# Reading a minibinder's interface with a VapC toxin

Target, a VapC family toxin from a type II toxin-antitoxin system of an unclassified Lacihabitans: MATKIFLDTNIVLDLLDNQRQCHSEAVLLFDLIDNGEVLAYISESVVTTTDYILQKLLSKSFRVEFFKEISKKIQILSCNNLILDRAIILELEDLEDAILYQMAIENKIDYFISNDKKLLASGLKVLTIVQAADYLEIIKKPK

Starting design, a 76-residue minibinder: MEEDLEERVEVVARYFGFFIYLLIRRLARSGGDEEEAIEEFVEEIAKNLDEDDREVFRRLIERYRPLIKRYRRRRQ

Backbone model:
Amino acid sequence: MATKIFLDTNIVLDLLDNQRQCHSEAVLLFDLIDNGEVLAYISESVVTTTDYILQKLLSKSFRVEFFKEISKKIQILSCNNLILDRAIILELEDLEDAILYQMAIENKIDYFISNDKKLLASGLKVLTIVQAADYLEIIKKPK
Amino acid sequence: MEEDLEERVEVVARYFGFFIYLLIRRLARSGGDEEEAIEEFVEEIAKNLDEDDREVFRRLIERYRPLIKRYRRRRQ
Repeated sequence: MATKIFLDTNIVLDLLDNQRQCHSEAVLLFDLIDNGEVLAYISESVVTTTDYILQKLLSKSFRVEFFKEISKKIQILSCNNLILDRAIILELEDLEDAILYQMAIENKIDYFISNDKKLLASGLKVLTIVQAADYLEIIKKPK
Repeated sequence: MEEDLEERVEVVARYFGFFIYLLIRRLARSGGDEEEAIEEFVEEIAKNLDEDDREVFRRLIERYRPLIKRYRRRRQ
């Protein structure tokens, strides 16, 4: 069974924006997704947040084309009352991060991919949090 | 007017790498004529774009057309 990874908003932004420092890693990660080597998931809120951020920069027609291609390869997950109730118990400073993390747990995700230093240092252990670069290094090691 | 379009091309270029990646993947799958595959990709995306965005898109495709083959080699 293929590995399941969850991508936070910044990973999606890294994929889109060739001027972001982590763009190259995001493209390599998407190549794994596109080849079927990993199964990738994002929250529906990642879509809406990404669109909100990009609307000052790109027309709607370009943003729609991007999301069509994302939708072909990445599964979109929804929040629900159980996820919210359990996310609140995590008591993270950022509630959105808690919701995304809990959503990934409930969908049996293997790795939560994030470059957020606060989240990486959070001590959360139920679901492994790794940087995109670190995940890529692990899977690229010579056999 | 042309300067405004050029500025718009540069803004969109910042986000165009993902579309170039998709085109390279399309070419790897096609197995057929390269130019025909490029034109099919361009038409697939451009038909959904507004008129000004369509022109921006085509300019960026032409900018990267000579380099698409280099990206395929660099994946080694």

The site on the target combines hydrophobic side chains (L16, F30, L54, L57, L58, F62, F66), acidic ones (D31, D34, E65, E69) and polar loops around N18 and S59. The binder lays helix 1 across it, while helices 2 and 3 approach target S61, F62 and E65. All structures and binding effects here are predictions from computer-built interfaces, not measurements.

Each mutant is made from the best design so far and compared with it. Residues belong to the binder unless assigned to the target.

## Helix 1 and the supporting helices

Do R14->P, F18->L and N48->G together leave binding intact?

Prediction: yes, and they improve it, making this the best design so far. P14 gives up arginine's salt bridge with target D17 but keeps the backbone hydrogen bond to target N18. L18 still rests on target F30 and F66, while G48 loses the hydrogen bond to target E65. Elsewhere, R29 pairs with target D34 and D50 gains a backbone hydrogen bond with target S61. No single mutation can take the credit.

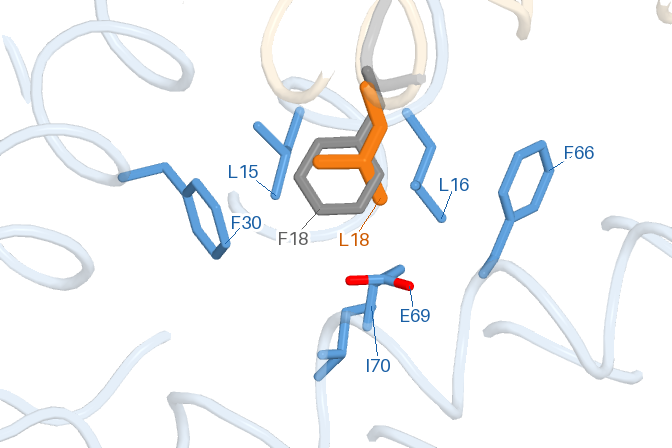
F18->L beside target L16, F30 and F66, with the old side chain gray, the new one orange and target residues blue. Throughout, dashed lines are the polar contacts of just the one model drawn; the discussion ignores those that don't recur across predictions.

Are V11->R, R25->T and R29->V expected to increase the binder's affinity?

Prediction: no, a decrease is expected. R11 reaches the backbone of target L57, but R25's salt bridges with target D31 and D34 disappear, as does R29's with target D34. Removing both positive charges beside this acidic patch may be the cost.

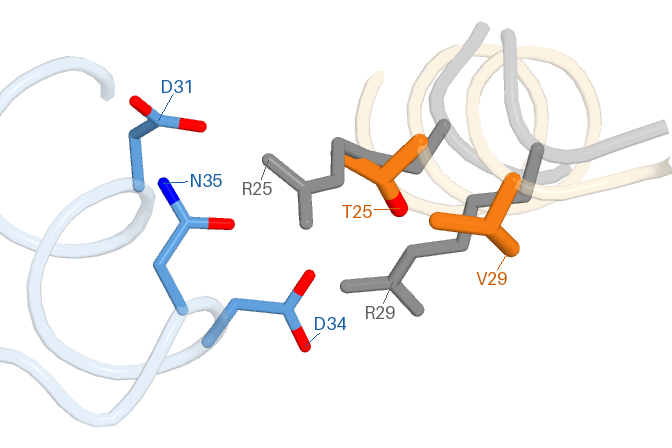
R25->T and R29->V near target D31, D34 and N35.

Would the binder bind better or worse after P14->I, F19->W and D53->Y?

Prediction: much worse, with no dependable bound arrangement. Previously, P14 met the target's N18 loop, F19 lay against target E65 and F66, and D53 hydrogen-bonded to target S59 and S61. All the replacements are bulkier, and any could be responsible.

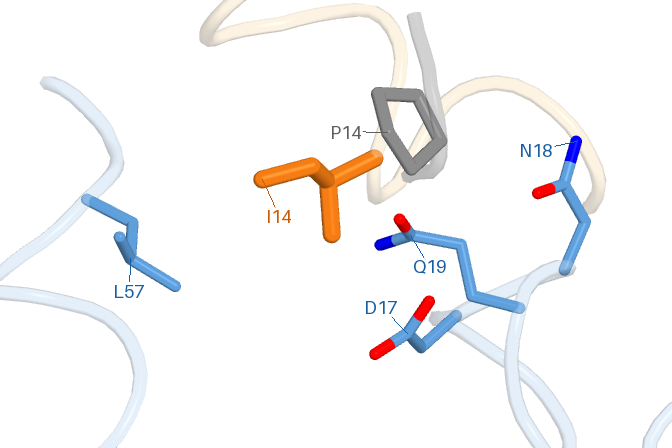
P14->I laid onto the earlier design's pose, near target D17, N18 and Q19.

Does D53->Y alone leave binding intact?

Prediction: no, it severely impairs binding, and the complex again cannot be placed reliably. A short carboxylate suits the hydroxyls of target S59 and S61, and a large ring probably cannot reproduce that geometry. This mutation could account for the preceding result by itself.

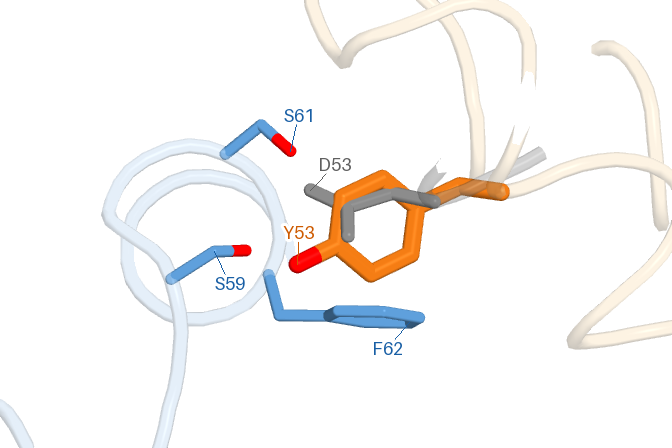
D53->Y laid onto the earlier design's pose, beside target S59, S61 and F62.

## Position 15 and the target's leucine patch

Is Y15->H expected to increase affinity?

Prediction: no, a large decrease is expected, and the binding mode becomes uncertain. Y15 sits against target D17, L54, L57, L58 and F66. Histidine, smaller and more polar, is probably a poor partner for this mostly oily surface.

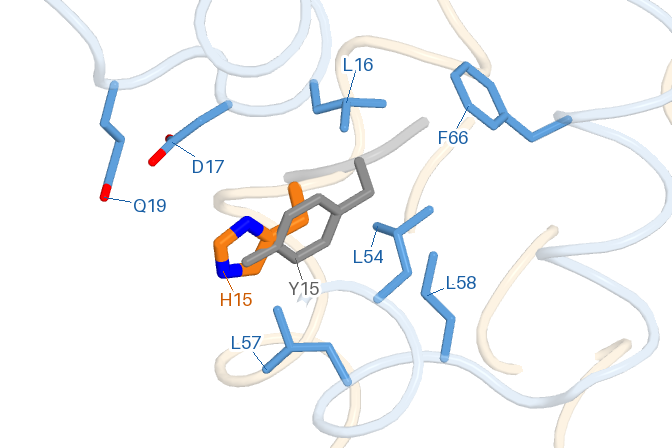
Y15->H among target L54, L57, L58 and F66.

Would binding be better or worse after Y15->F?

Prediction: better, and this becomes the best design so far. F15 touches the same target residues as tyrosine did, though V12 loses contact with target L58. Since only the hydroxyl is removed, the patch seems to prefer a wholly nonpolar ring.

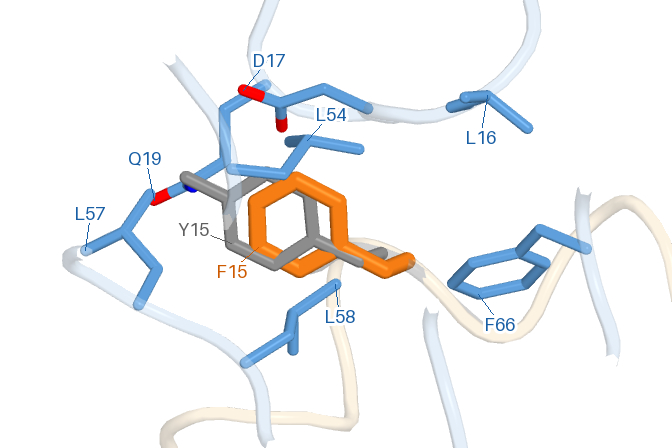
Y15->F against target D17, L54, L57, L58 and F66.

Do F15->H, R29->L and I45->M leave binding intact?

Prediction: no, they badly impair it, leaving no credible docking position. F15 had covered the leucine patch, I45 had rested on target E65, and R29 had no lasting contact in this background. Histidine is the main suspect, given its earlier effect alone.

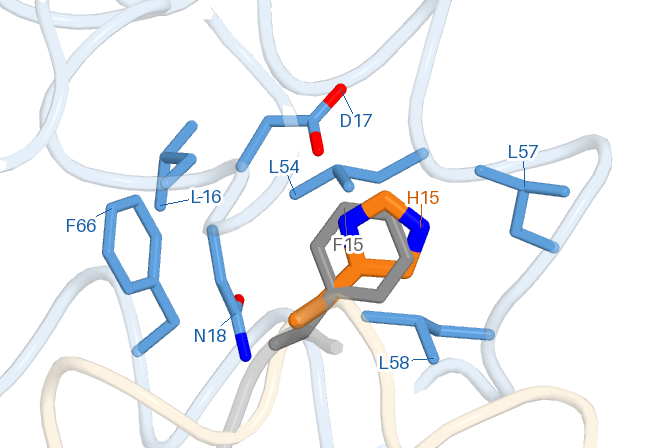
F15->H near target L54, L57, L58 and F66.

## Around target F30, D34 and E65

Is L22->F expected to increase affinity?

Prediction: no, a large decrease is expected. F22 keeps leucine's contact with target E69 and adds target F30, while L18 gains target L15 and I70. These contacts do not explain the drop: touching more of the target need not mean fitting it better.

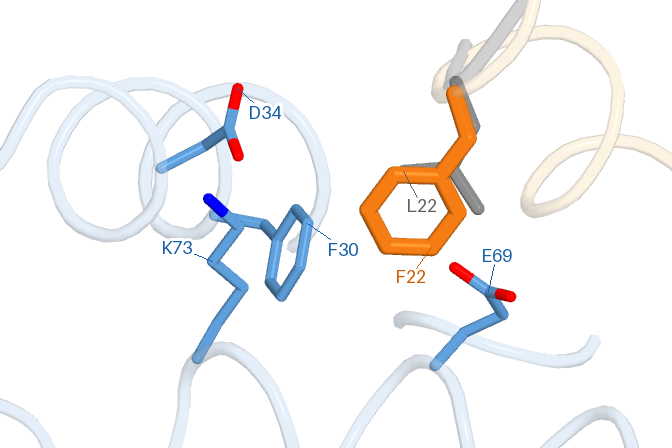
L22->F near target F30, D34, E69 and K73.

Would the binder bind better or worse after M1->G, G17->D and R25->Q?

Prediction: better, so all three pass into the best design so far. Position 1 stays clear of the target. Where glycine made no steady contact, D17 hydrogen-bonds to target N18 and H23. Q25 only grazes target D31 and D34, giving up arginine's salt bridges. The new hydrogen bonds plausibly help, although their effect is not isolated, and R25 appears dispensable in this combination.

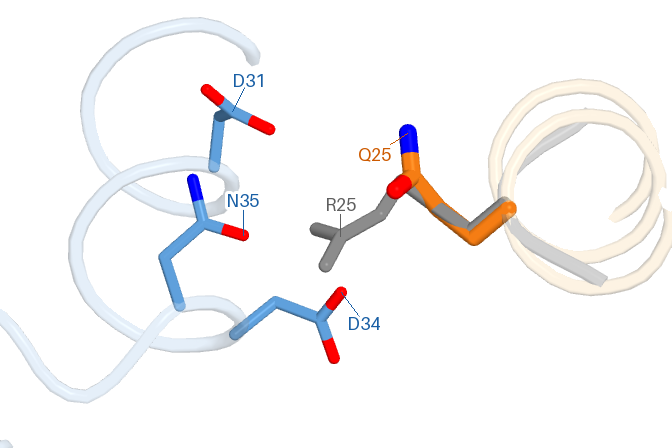
R25->Q beside target D31, D34 and N35.

Do V11->T, F19->Y and Q25->H leave binding intact?

Prediction: no, they impair it. T11 remains as peripheral as valine, and H25 gains hydrogen bonds to target D31 and D34. Y19 bonds to the backbone of target F66 but loses phenylalanine's contact with target F62. The added polar contacts may not repay that lost aromatic packing.

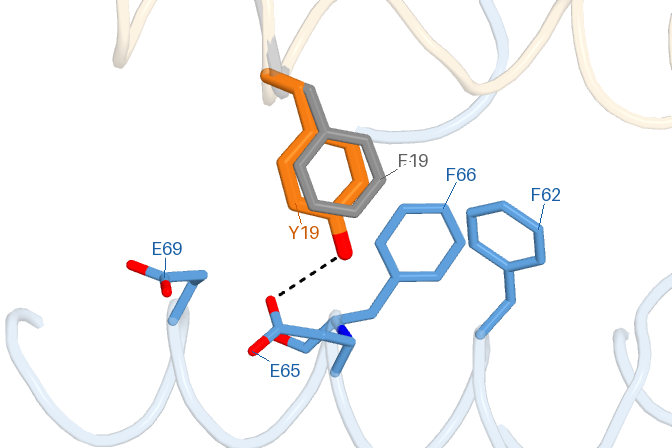
F19->Y near target F62, E65, F66 and E69.

Are L18->K, Q25->M and V56->Q expected to increase affinity?

Prediction: no, a steep decrease is expected, without a trustworthy bound structure. L18 had leaned on target F30 and V56 on target F62, while Q25 hardly reached the target. Putting charged or polar groups against those rings is a likely cause.

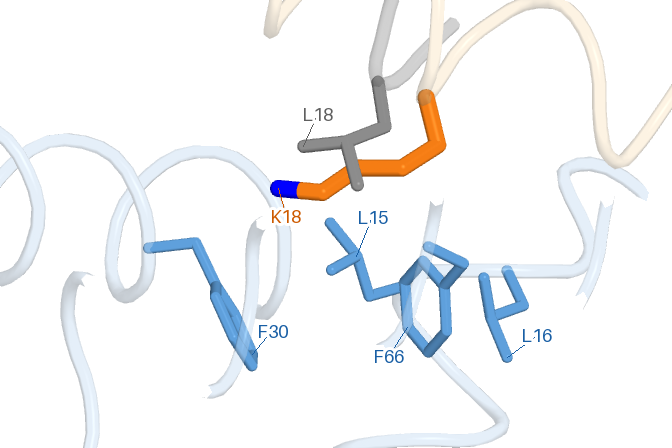
L18->K near target L15, L16, F30 and F66.

Would binding be better or worse after L22->I, G48->A and D50->E?

Prediction: worse, apparently. I22 and E50 retain their predecessors' contacts with target E69 and S61, respectively. A48 now presses on target E65, but I45 and L49 lose that residue, and E44 loses a salt bridge with target K72. The added methyl may nudge helix 2 away, though the other mutations could contribute.

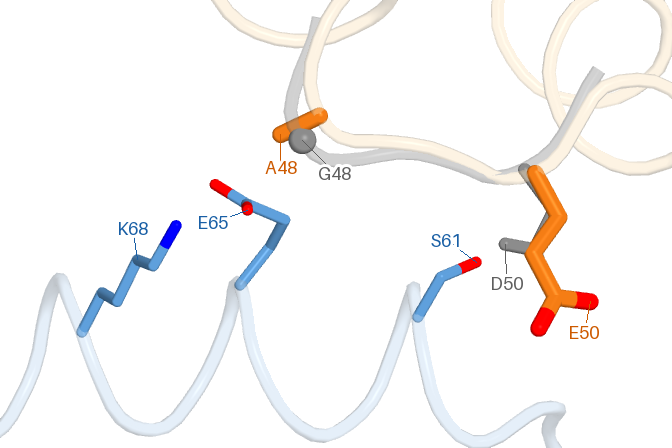
G48->A and D50->E near target S61, E65 and K68.

Does Y21->L leave binding intact?

Prediction: no, it weakens binding. Y21 both lies on target F30 and hydrogen-bonds to target D31 and D34. Leucine touches target V27 and F30 but offers the acids no donor. This boundary between oily and charged surface seems to suit a ring tipped with a hydroxyl.

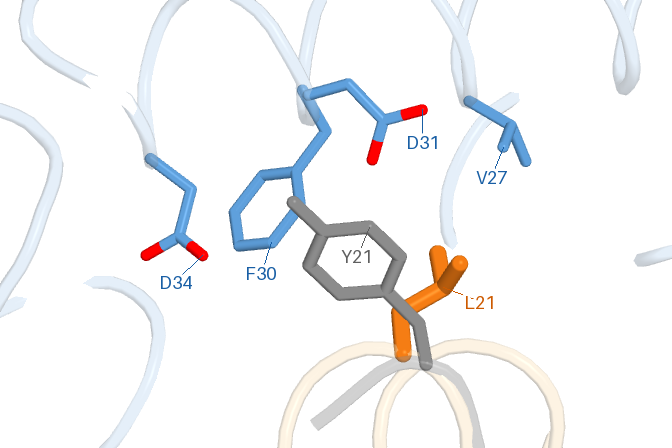
Y21->L beside target V27, F30, D31 and D34.

## The target's loops and the length of helix 1

Are P14->G, L49->M and D53->E expected to increase affinity?

Prediction: no, a large decrease is expected, and no convincing complex emerges. P14 had met target N18 and Q19, L49 had covered target S61, F62 and E65, and D53 had bonded to the target's serines. Glycine loosens the backbone, and glutamate may overreach despite keeping the charge, but these effects cannot be separated.

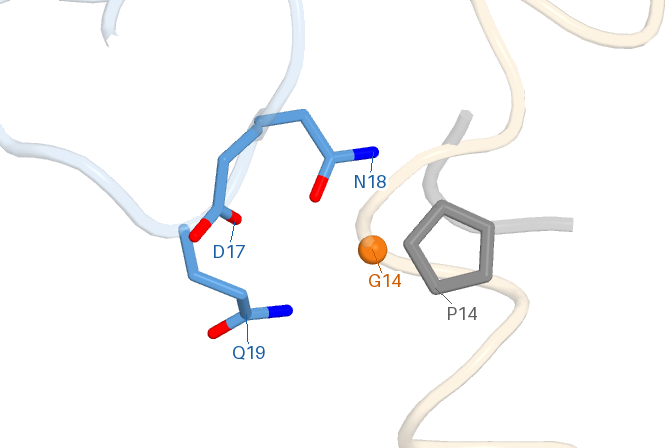
P14->G beside target D17, N18 and Q19.

Would the binder bind better or worse after D4->A, V11->R and G31->S?

Prediction: neither, it should be similar, so the best design so far stands. Positions 4 and 31 make no steady target contact before or after. R11, like valine, just brushes target L57 and L58. Such peripheral positions probably have little influence.

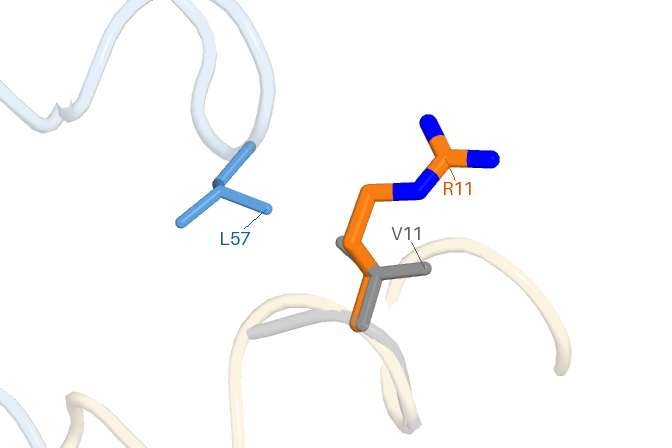
V11->R near target L57.

Do Y21->F, R29->E and E44->T leave binding intact?

Prediction: no, they impair it greatly. F21 keeps tyrosine's packing but loses its hydrogen bonds to target D31 and D34. The salt bridges from R29 to target D34 and from E44 to target K72 also vanish. Together, these polar losses probably explain the decline.

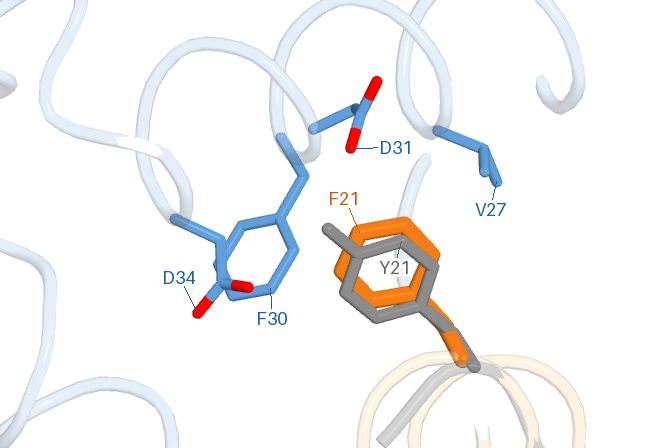
Y21->F against target F30, D31 and D34.

Are F19->Q, Y21->L and L22->D expected to increase affinity?

Prediction: no, a large decrease is expected. Q19 no longer engages target F62, E65 or F66, and L21 exchanges tyrosine's contacts for a faint touch on target V27. D22 loses target E69, whose charge may repel it. The salt bridges of R29 and E44 go too, suggesting a broadly loosened interface.

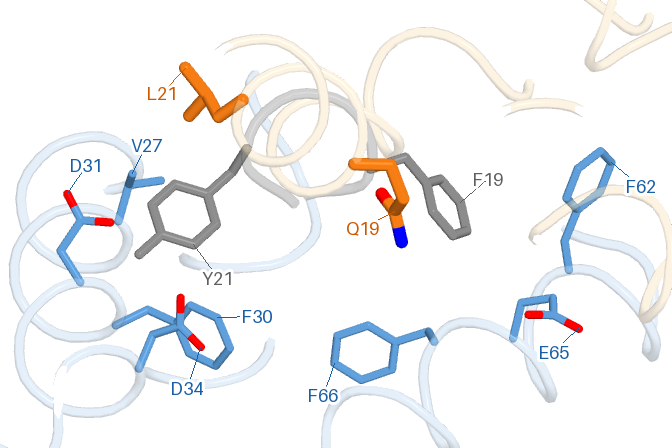
Y21->L and F19->Q near target V27, F30, F62 and F66.

Would binding be better or worse after L18->F, Y21->E and Q25->Y?

Prediction: worse. F18 extends beyond target F30 to target L15, L16, F66 and E69, and Y25 bonds to the backbone of target D34. However, E21 replaces tyrosine's hydrogen bonds with a negative charge near target D31, and the binder's D17 loses its hydrogen bond to target N18. Repulsion and lost bonds may outweigh the extra packing.

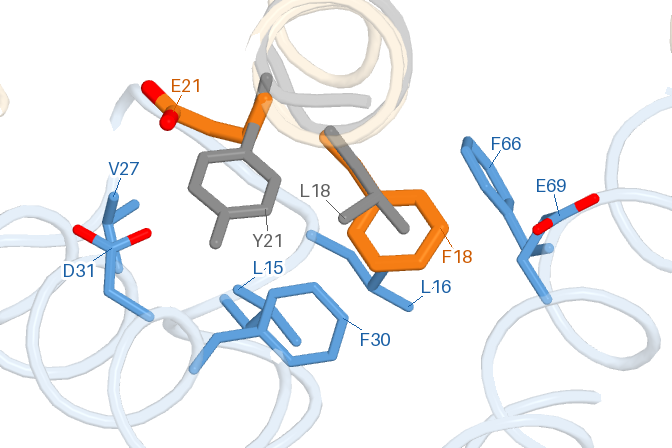
L18->F and Y21->E near target L16, V27, F30, D31 and F66.

## The whole interface

The best design overall carries M1->G, R14->P, Y15->F, G17->D, F18->L, R25->Q and N48->G. It is predicted to bind far better than the starting design, with a confidently modelled interface.

Its sequence: GEEDLEERVEVVAPFFDLFIYLLIQRLARSGGDEEEAIEEFVEEIAKGLDEDDREVFRRLIERYRPLIKRYRRRRQ

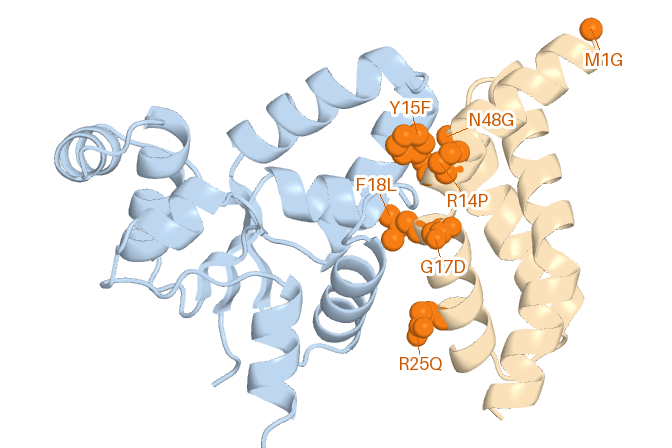
The final complex, with the target pale blue, the binder pale orange and side chains that differ from the start as orange spheres.

What does this target want from a binder? The predictions favor a hydrophobic core: phenylalanine at 15 on the target's leucine patch, leucines at 18 and 22 by target F30 and E69, and F19, L49, V56 and F57 around target F62.

Around that core, they favor precisely placed polar groups: tyrosine at 21 for target D31 and D34, and a short aspartate at 53 for target S59 and S61. On evidence from combined mutations only, they also support P14 and D17 by target N18, glycine at 48, and the salt bridges of R29 and E44.

Single mutations argue against histidine at 15, leucine at 21, phenylalanine at 22 and tyrosine at 53. Combined ones caution against polar side chains in the core and negative charges facing the target's acids.